Target (UPF0102 protein AFM12_07820, from Spirosomataceae; possibly one domain of it): MAKNKRKVGEKGEQWAVDFLVAKGYEIIERNYQASRYEIDIIARQGEWLVFVEVKLRGDQDHGLPEDNAGKAKQNFLIKGADIYLNQNDWDGKVRFDLIAITVRPFEIVHFEDAFY
Starting binder (a 75-residue minibinder): MSAEELYKEMEKLYKIIKKNPPDSEKRKKAVKELKKDFGEFARLYLRDKKKVKTEDFIKFTLKVAEIEVEELLNQ

Backbone model:
Amino acid sequence: MAKNKRKVGEKGEQWAVDFLVAKGYEIIERNYQASRYEIDIIARQGEWLVFVEVKLRGDQDHGLPEDNAGKAKQNFLIKGADIYLNQNDWDGKVRFDLIAITVRPFEIVHFEDAFY
Amino acid sequence: MSAEELYKEMEKLYKIIKKNPPDSEKRKKAVKELKKDFGEFARLYLRDKKKVKTEDFIKFTLKVAEIEVEELLNQ
């Protein structure tokens, strides 16, 4: 049981990557780390540089209040993106997306421009 | 195989997979073949998007992921 949940967790980012590629995104970086900040996926869509957080929800339908972690984690992601942008010239647009994945039933939901 | 032939074959394989229990040999064989066909379908899409509809590629990207989740949760 714990082994299967860990394997599902490890696959979540790959499912998000595959989904983005299928939608026409170019994957620039995965698991980018700068200082204490982490970004799951950095992708490009035309003139947009997109910083993506992947959230894997459990296989239970409990209706948990979520995304309180979202505010602190969003700020964490934004700071990581700032470091990335200072190190990589980008003169286009910047966007922050959330990809939420559930496993029972399997579903991927992509929230474009989910925070800033 | 052409993109259209691959799509039809993948639909057939998906139906077989959903009709058979996890761990059955029939399902295991069909999953292996679906992943192979999807690999070729993906290569066609990425090299020449005119040959594969984007919606079809997204559809099977999600179907393959769904099957993988089911396999992992039933181990």
């Amino acid at each position: 049981m714990a082994k299967n949940k860990r394997k599902v967790g490890e696959k979540g980012e790959q499912w998000a990557v595959d989904f983005l590629v299928a939608k026409g995104y170019e994957i620039i970086e995965r698991n980018y780390q700068a200082s204490r900040y982490e970004i799951d996926i950095i992708a490009r869509q035309g003139e947009w540089l997109v910083f993506v957080e992947v959230k894997l929800r459990g296989d239970q339908d409990h209706g948990l209040p979520e995304d309180n972690a979202g505010k602190a984690k969003q700020n964490f992601l934004i700071k990581g993106a700032d470091i990335y942008l200072n190190q990589n010239d980008w003169d286009g647009k910047v966007r922050f997306d959330l990809i939420a994945i559930t496993v029972r039933p399997f579903e991927i939901v992509h929230f474009e421009d989910a925070f800033y | 195989m052409s993109a259209e032939e691959l799509y039809k074959e993948m639909e057939k394989l998906y139906k077989i997979i959903k009709k058979n229990p996890p761990d059955s040999e029939k399902r295991k064989k069909a999953v292996k073949e679906l992943k192979k066909d999807f690999g070729e379908f993906a290569r066609l899409y990425l090299r020449d998007k005119k040959k594969v509809k984007t919606e079809d590629f997204i559809k099977f990207t999600l179907k393959v992921a769904e099957i993988e989740v089911e396999e992992l949760l039933n181990q």

The starting binder is modelled against the target's N-terminal helix, from Asn4 to Lys23, and the adjoining stretch from Val103 to Ile108. Nearly all the contacts come from the binder's third helix. At one end, the binder's Phe57 and Ile58 sit by the target's Ala22, with Ile58 also reaching Lys23. In the middle, the binder's Thr61, Leu62, Ala65, Glu66 and Val69 cover Asp18, Phe19, Trp15, Val103, Phe106 and Ile108 of the target. At the far end, the binder's Leu72 and Leu73 lie along Lys7, Val8, Lys11, Trp15 and Arg104. The binder's Glu68 pairs with the target's Lys11 and hydrogen-bonds to Trp15, Tyr45 on helix 2 hydrogen-bonds to the backbone of Ala22, and the backbone of Gln75 bonds to Asn4.

Everything below, structures and effects alike, was calculated from modelled interfaces; nothing was measured at the bench.

The first round combined F57I, A65T and L73F on helix 3. Together they were predicted to diminish binding, so the parent sequence stayed as it was. Phe57 had rested on the target's Ala22, Ala65 on Trp15 and Phe106, and Leu73 on Val8 and Arg104. The variant's placement was too uncertain to read new contacts. All three replacements changed side-chain size at the interface, which may have disturbed the fit, but the round can't say which mattered.

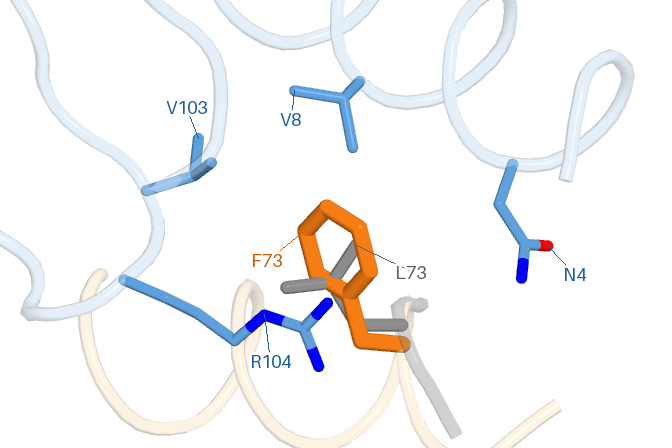
L73F, with the old side chain in gray, the new one in orange and the target's Asn4, Val8, Val103 and Arg104 in blue. The close-ups each come from a single predicted structure, whose polar contacts are dashed; the text follows the consensus of the predictions, so the two can differ.

The next round was F57W alone, and it made a poorer predicted binder than the parent, which was kept. Phe57 had packed against the target's Ala22; no reliable position could be assigned to the tryptophan. Both side chains are aromatic, but tryptophan is larger, and my inference is that the extra bulk was hard to fit beside Ala22.

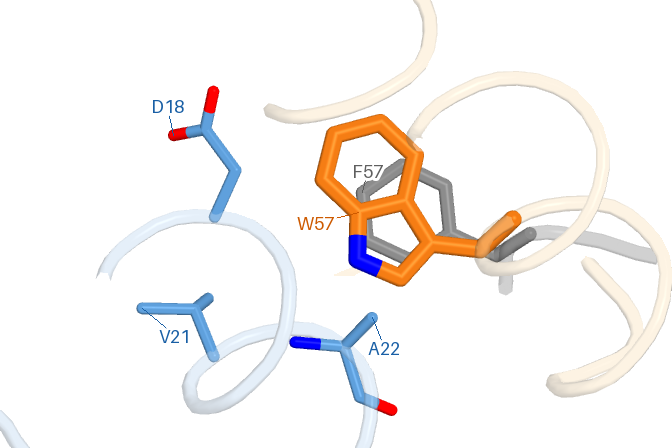
F57W beside the target's Asp18, Val21 and Ala22.

L62T came next, in the middle of helix 3, and predicted affinity was essentially unchanged. It was not carried forward. Leu62 had packed on the target's Phe19 and Ile108. Threonine, smaller and more polar, only grazed those two and Phe106, and the binder's Leu73 lost its contact with Arg104. The contacts got thinner without a matching predicted penalty, and they don't explain why.

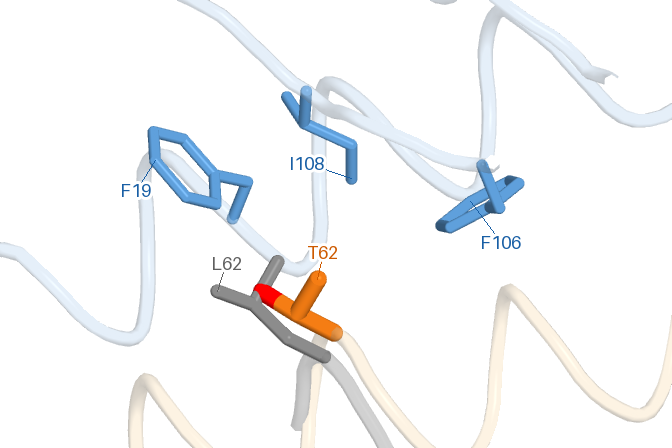
L62T near the target's Phe19, Phe106 and Ile108.

Then L62M, A65E and L72K were tried together. The modelled interaction became much weaker, and the parent sequence was retained. Leu72 had been packed among the target's Lys7, Val8, Lys11 and Trp15, while Ala65 touched Trp15 and Phe106. The model gave no trustworthy new arrangement. Placing a positively charged lysine among the target's own lysines probably hurt, though the other two replacements may have contributed.

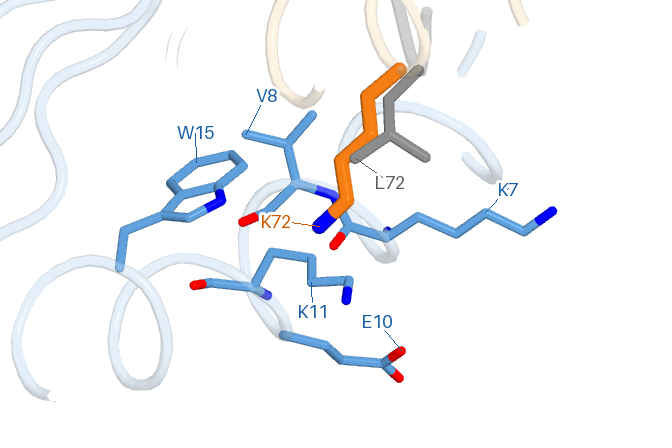
L72K laid onto the parent's pose, with the target's Lys7, Val8, Glu10, Lys11 and Trp15.

I58Q was a single replacement near the start of helix 3, and it ranked worse than the parent, which again stood. Ile58 had packed on the target's Ala22 and on Lys23. The glutamine could not be placed with any certainty. It is polar where isoleucine is greasy, so lost hydrophobic packing against Ala22 is the likely reason.

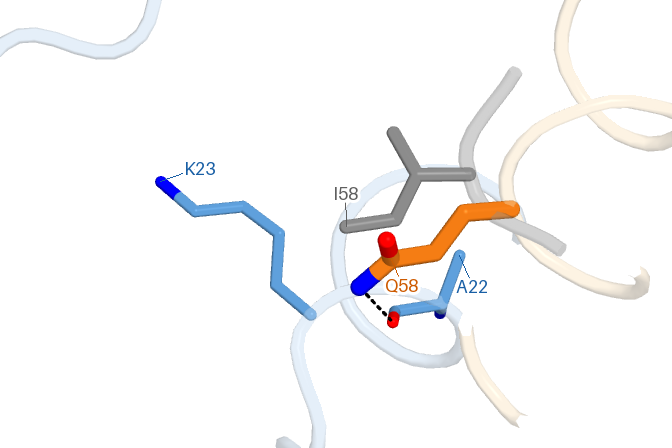
I58Q with the target's Ala22 and Lys23.

L73A, also a single replacement, was predicted to diminish binding by a large margin, and was dropped. Leu73 had covered the target's Val8 and Arg104 near the end of the helix. With alanine there, the pose was no longer dependable. Alanine is hydrophobic too but much smaller, so the loss probably reflects missing bulk over Val8.

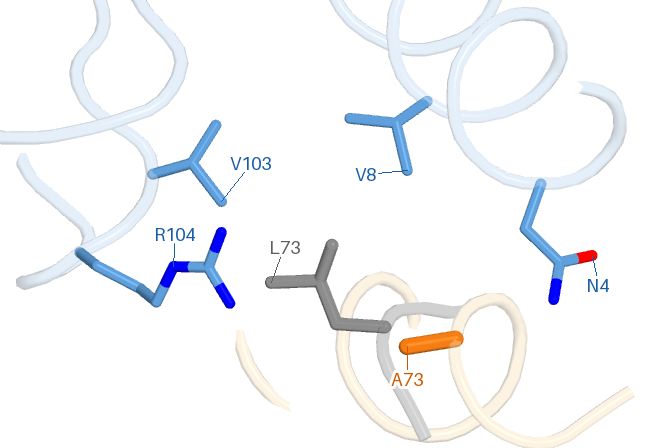
L73A with the target's Asn4, Val8, Val103 and Arg104.

The following round joined K49R, L62K and E68V. It was a far poorer predicted binder, and none of the three was kept. Lys49, in a loop, had only brushed the target's Gly24. Leu62 had packed on Phe19 and Ile108, and Glu68 had both a salt bridge to Lys11 and a hydrogen bond to Trp15. The variant's contacts could not be read. Valine cannot make that salt bridge, a plausible part of the loss, but the shares of the three can't be separated here.

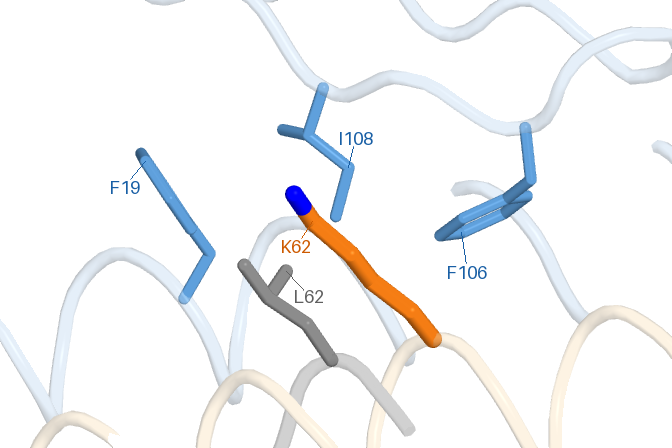
L62K with the target's Phe19, Phe106 and Ile108.

L46V, F57L and Q75D were then tested as a set, and the set ranked far worse than the parent sequence, which carried on unchanged. Leu46 on helix 2 had made only a slight contact with the target's Val21, Phe57 had packed on Ala22, and Gln75 had bonded to Asn4 through its backbone rather than its side chain. No new contacts could be trusted, so nothing in them explains the size of the drop or singles out a culprit.

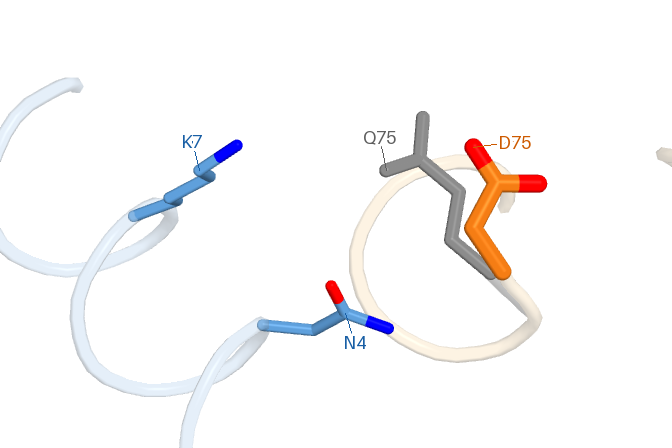
Q75D with the target's Asn4 and Lys7.

L62I was the next replacement, made alone. Predicted affinity was higher, so Ile62 became part of the parent sequence. Leu62 had touched the target's Phe19 and Ile108; Ile62 packed on Phe19 and Phe106 instead, while the binder's Leu72 lost its contact with Trp15. Leucine and isoleucine are equally greasy and the same size, differing only in shape. The better showing may come from how that shape meets the two phenylalanines, but the contacts alone don't prove it.

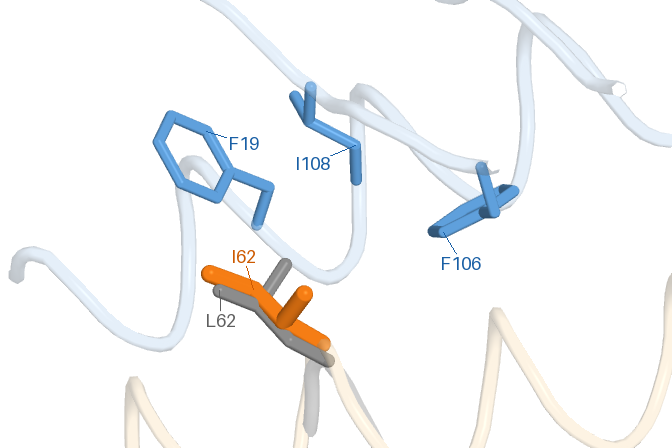
L62I with the target's Phe19, Phe106 and Ile108.

On this new parent, I62L, E68L and L73K were combined. The modelled interaction got far weaker, and Ile62 stayed. I62L simply undid the previous gain. Glu68 had been hydrogen-bonded to the target's Trp15 and packed on it, and Leu73 had rested on Val8, Val103 and Arg104. The new pose was unreliable. Lysine at 73 puts a positive charge near Arg104, a likely source of repulsion, but the drop belongs to the trio.

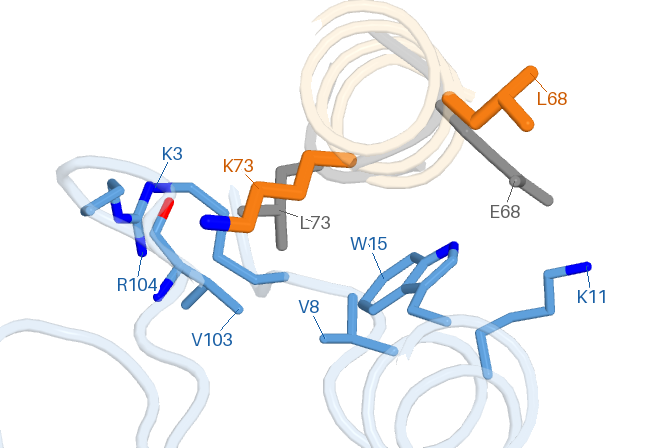
E68L and L73K laid onto the parent's pose, with the target's Lys3, Val8, Lys11, Trp15, Val103 and Arg104.

Another trio followed: T61F, I62M and A65Y, all larger side chains in place of smaller or more compact ones. It was predicted to diminish binding, and the parent was kept. This time the contacts were readable, and there were more of them. Phe61 touched the target's Asp18, Phe19 and Ala22; Met62 reached Phe19, Phe106, Glu107 and Ile108; Tyr65 packed on Trp15, Asp18 and Phe106 and hydrogen-bonded to Asp18. But the binder's Glu68 lost its hydrogen bond to Trp15, and Leu73 its contact with Val103. That lost bond may be part of the cost. A longer contact list did not mean a better predicted binder.

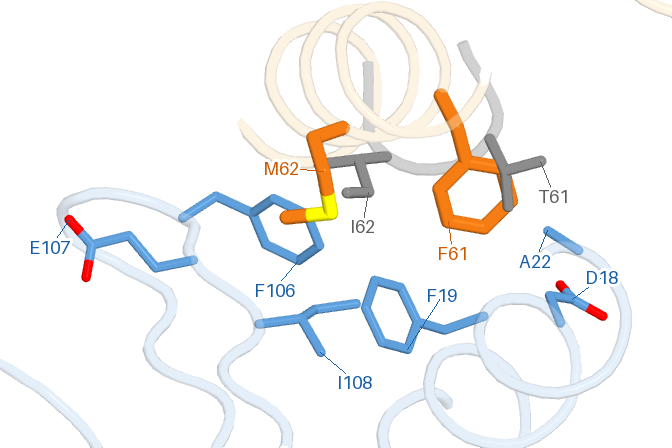
T61F and I62M with the target's Asp18, Phe19, Ala22, Phe106, Glu107 and Ile108.

K49R was then tried by itself and made next to no difference to predicted binding, so Lys49 remained. Lys49 had no lasting contact with the target in this parent; Arg49 merely skimmed Gly24. Elsewhere, the backbone of the binder's Leu72 gained a hydrogen bond to Asn4, and Leu73 let go of Val103. Both side chains are positively charged and sit at the edge, which fits the flat result. It also suggests that the heavy loss in the earlier K49R, L62K and E68V round came mainly from the other two.

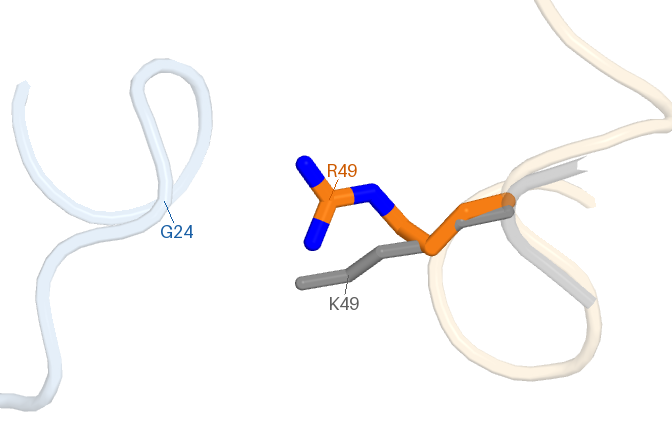
K49R near the target's Gly24.

F57L, on its own, ranked worse than the parent sequence, and Phe57 was retained. Leu57 still packed on the target's Ala22, as Phe57 had. However, the binder's Tyr45 lost its hydrogen bond to the backbone of Ala22, and Leu73 its contact with Val103, while the backbone of Leu72 gained a bond to Asn4. Leucine is smaller than phenylalanine and not aromatic, so it probably filled this end of the interface less well.

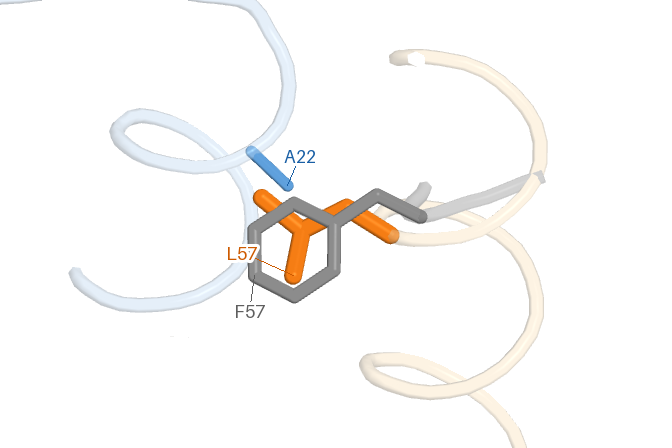
F57L against the target's Ala22.

With E66K, made alone, predicted affinity was much lower, and Glu66 stayed. Glu66 had packed on the target's Phe106. Where the lysine would go could not be determined. This replacement swapped a negative charge for a positive one on a target surface rich in lysine, with Arg104 also nearby, so unfavorable charge is the likely reason.

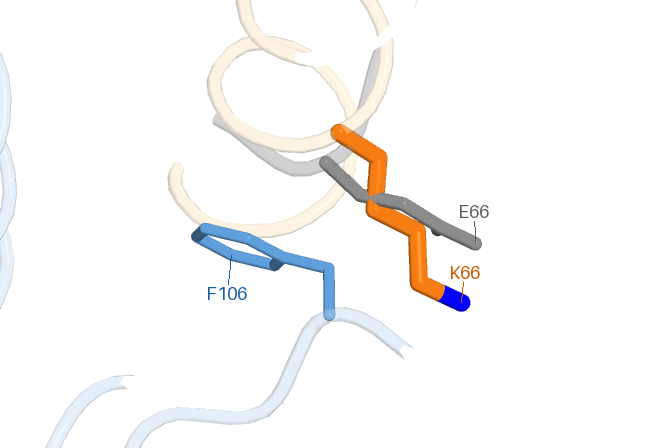
E66K with the target's Phe106.

F57L returned in the next round, now paired with V69N. The pair was a better predicted binder than the parent, and both replacements were carried forward. Leu57 kept its contact with the target's Ala22, and the Tyr45 hydrogen bond was lost, just as with F57L alone. Asn69 held on to Val69's packing against Trp15, Val103 and Phe106, and its side chain added a hydrogen bond to the backbone of Val103. Since F57L alone had ranked worse on the same parent, the improvement points to V69N, probably through that added bond.

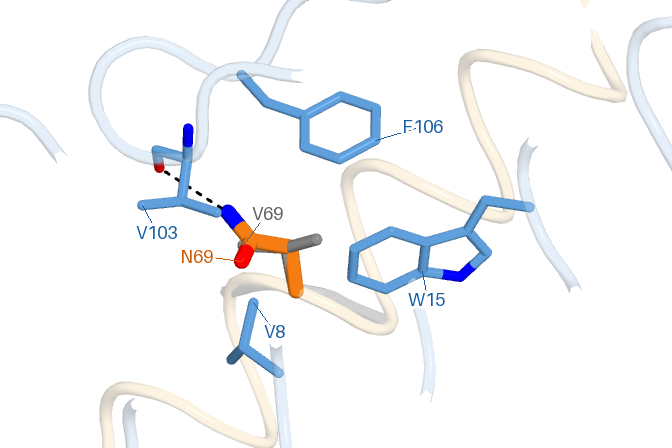
V69N with the target's Val8, Trp15, Val103 and Phe106.

D37A and I58V were next, and together they left predicted binding about where it was. The parent sequence did not change. Asp37 on helix 2 touched nothing on the target before or after. Ile58 had packed on Ala22 and Lys23, and Val58 kept both and added Phe19. Valine is slightly smaller but just as nonpolar, which fits a result with little movement.

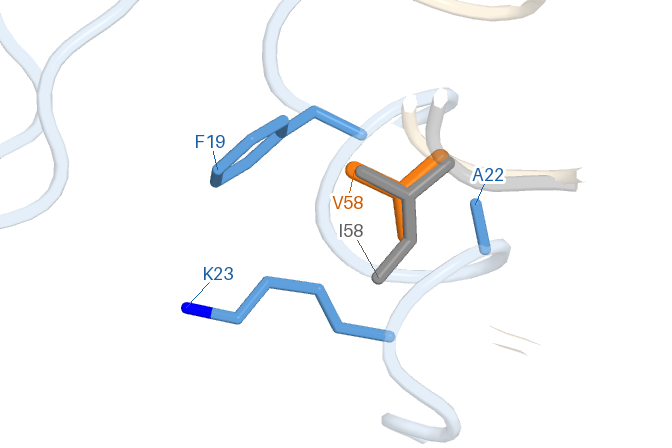
I58V with the target's Phe19, Ala22 and Lys23.

I58V came back alongside L46K and V64I, and this combination ranked better, so all three joined the parent. Val58 again touched the target's Phe19, Ala22 and Lys23. Neither position 46, on helix 2, nor position 64, on helix 3, had a lasting contact with the target before or after. The contacts therefore don't explain the improvement. I58V had done little beside D37A, so L46K, V64I or the combination may be responsible, unless D37A had been hiding a benefit.

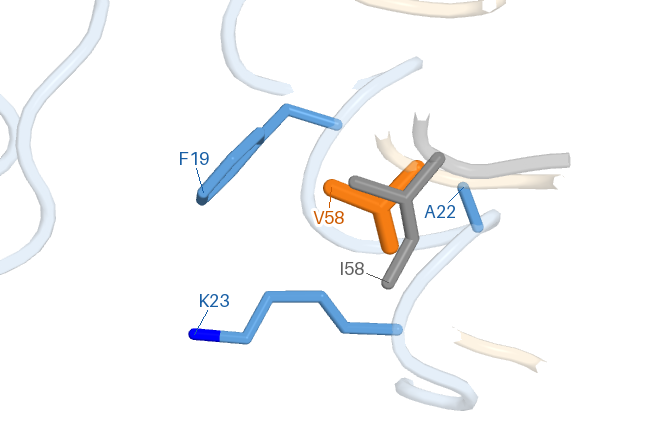
I58V, from the round with L46K and V64I, with the target's Phe19, Ala22 and Lys23.

A65E and E66K were then introduced side by side. They were predicted to weaken binding severely, and neither was kept. Ala65 had packed on the target's Trp15 and Phe106, and Glu66 on Phe106. The modelled pose was too doubtful to give new contacts. E66K had already ranked far worse alone, so its positive charge probably accounts for much of this, leaving A65E's own effect unknown.

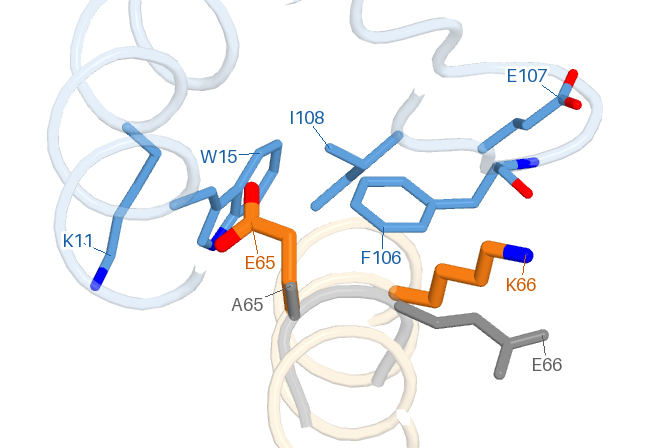
A65E and E66K laid onto the parent's pose, with the target's Lys11, Trp15, Phe106, Glu107 and Ile108.

V58E and E66Y formed the next pair, a far poorer predicted binder than the parent, which was left intact. Val58 had touched the target's Phe19, Ala22 and Lys23; Glu58 kept only Ala22. Tyr66 still packed on Phe106, as Glu66 had, and the backbone of Gln75 gained a bond to Asn4. A charged side chain in a greasy spot is a likely problem at 58, though losing the negative charge at 66 may have mattered too.

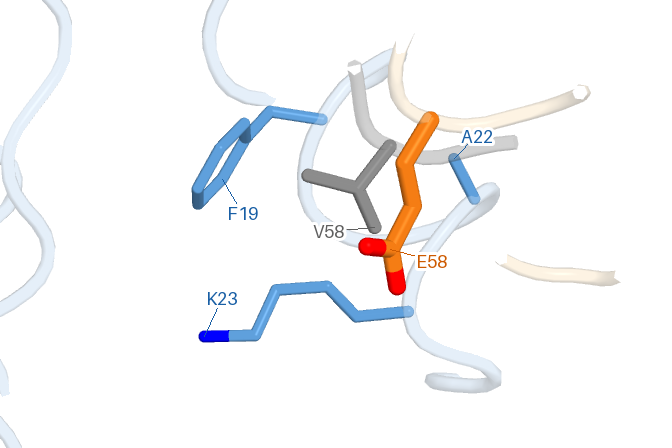
V58E with the target's Phe19, Ala22 and Lys23.

That leaves the parent carrying L46K, F57L, I58V, L62I, V64I and V69N as the overall best, with predicted binding far better than the starting binder's.

Best design: MSAEELYKEMEKLYKIIKKNPPDSEKRKKAVKELKKDFGEFARLYKRDKKKVKTEDLVKFTIKIAEIENEELLNQ

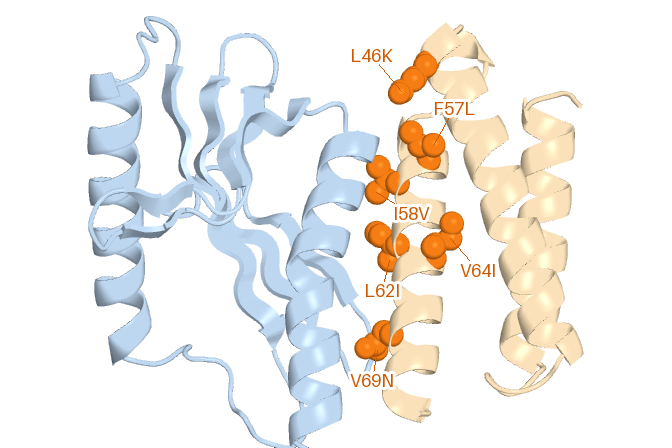
The whole complex, target in pale blue and binder in pale orange, with the side chains that differ from the start shown as orange spheres.

So what does this target want? The predictions favor a helix laid along the target's N-terminal helix, with a greasy face and a few well-placed polar groups. At 58, they favor valine or isoleucine against Ala22; glutamine ranked worse, and glutamate did badly in a pair. At 62, isoleucine beat leucine, threonine matched leucine, and lysine and methionine appeared only in groups that lost. At 73, leucine's bulk seems to matter over Val8 and near Arg104: alanine alone was far worse, and phenylalanine and lysine fell in losing groups. Leucine at 72 looks worth keeping among Lys7, Val8 and Lys11, though its only challenger, lysine, came with other replacements.

Among the polar positions, asparagine at 69 is the clearest gain, packing on Trp15, Val103 and Phe106 while bonding to the Val103 backbone. Glutamate at 66 should stay, and lysine there is the clearest thing to avoid. Glutamate at 68 suits Lys11 and Trp15, but its replacements were never tested alone. Small residues at 61 and 65 also look sensible, with the same caution.

Position 57 is the subtle one. Phenylalanine ranked better than leucine or tryptophan when each was swapped in alone, and leucine is in the best design only because it arrived with V69N. Keeping Phe57 with Asn69 was never tried, and would be a natural next test. In general, the predictions favor avoiding extra positive charge against this lysine-rich surface, and not trusting a longer contact list as a sign of stronger binding.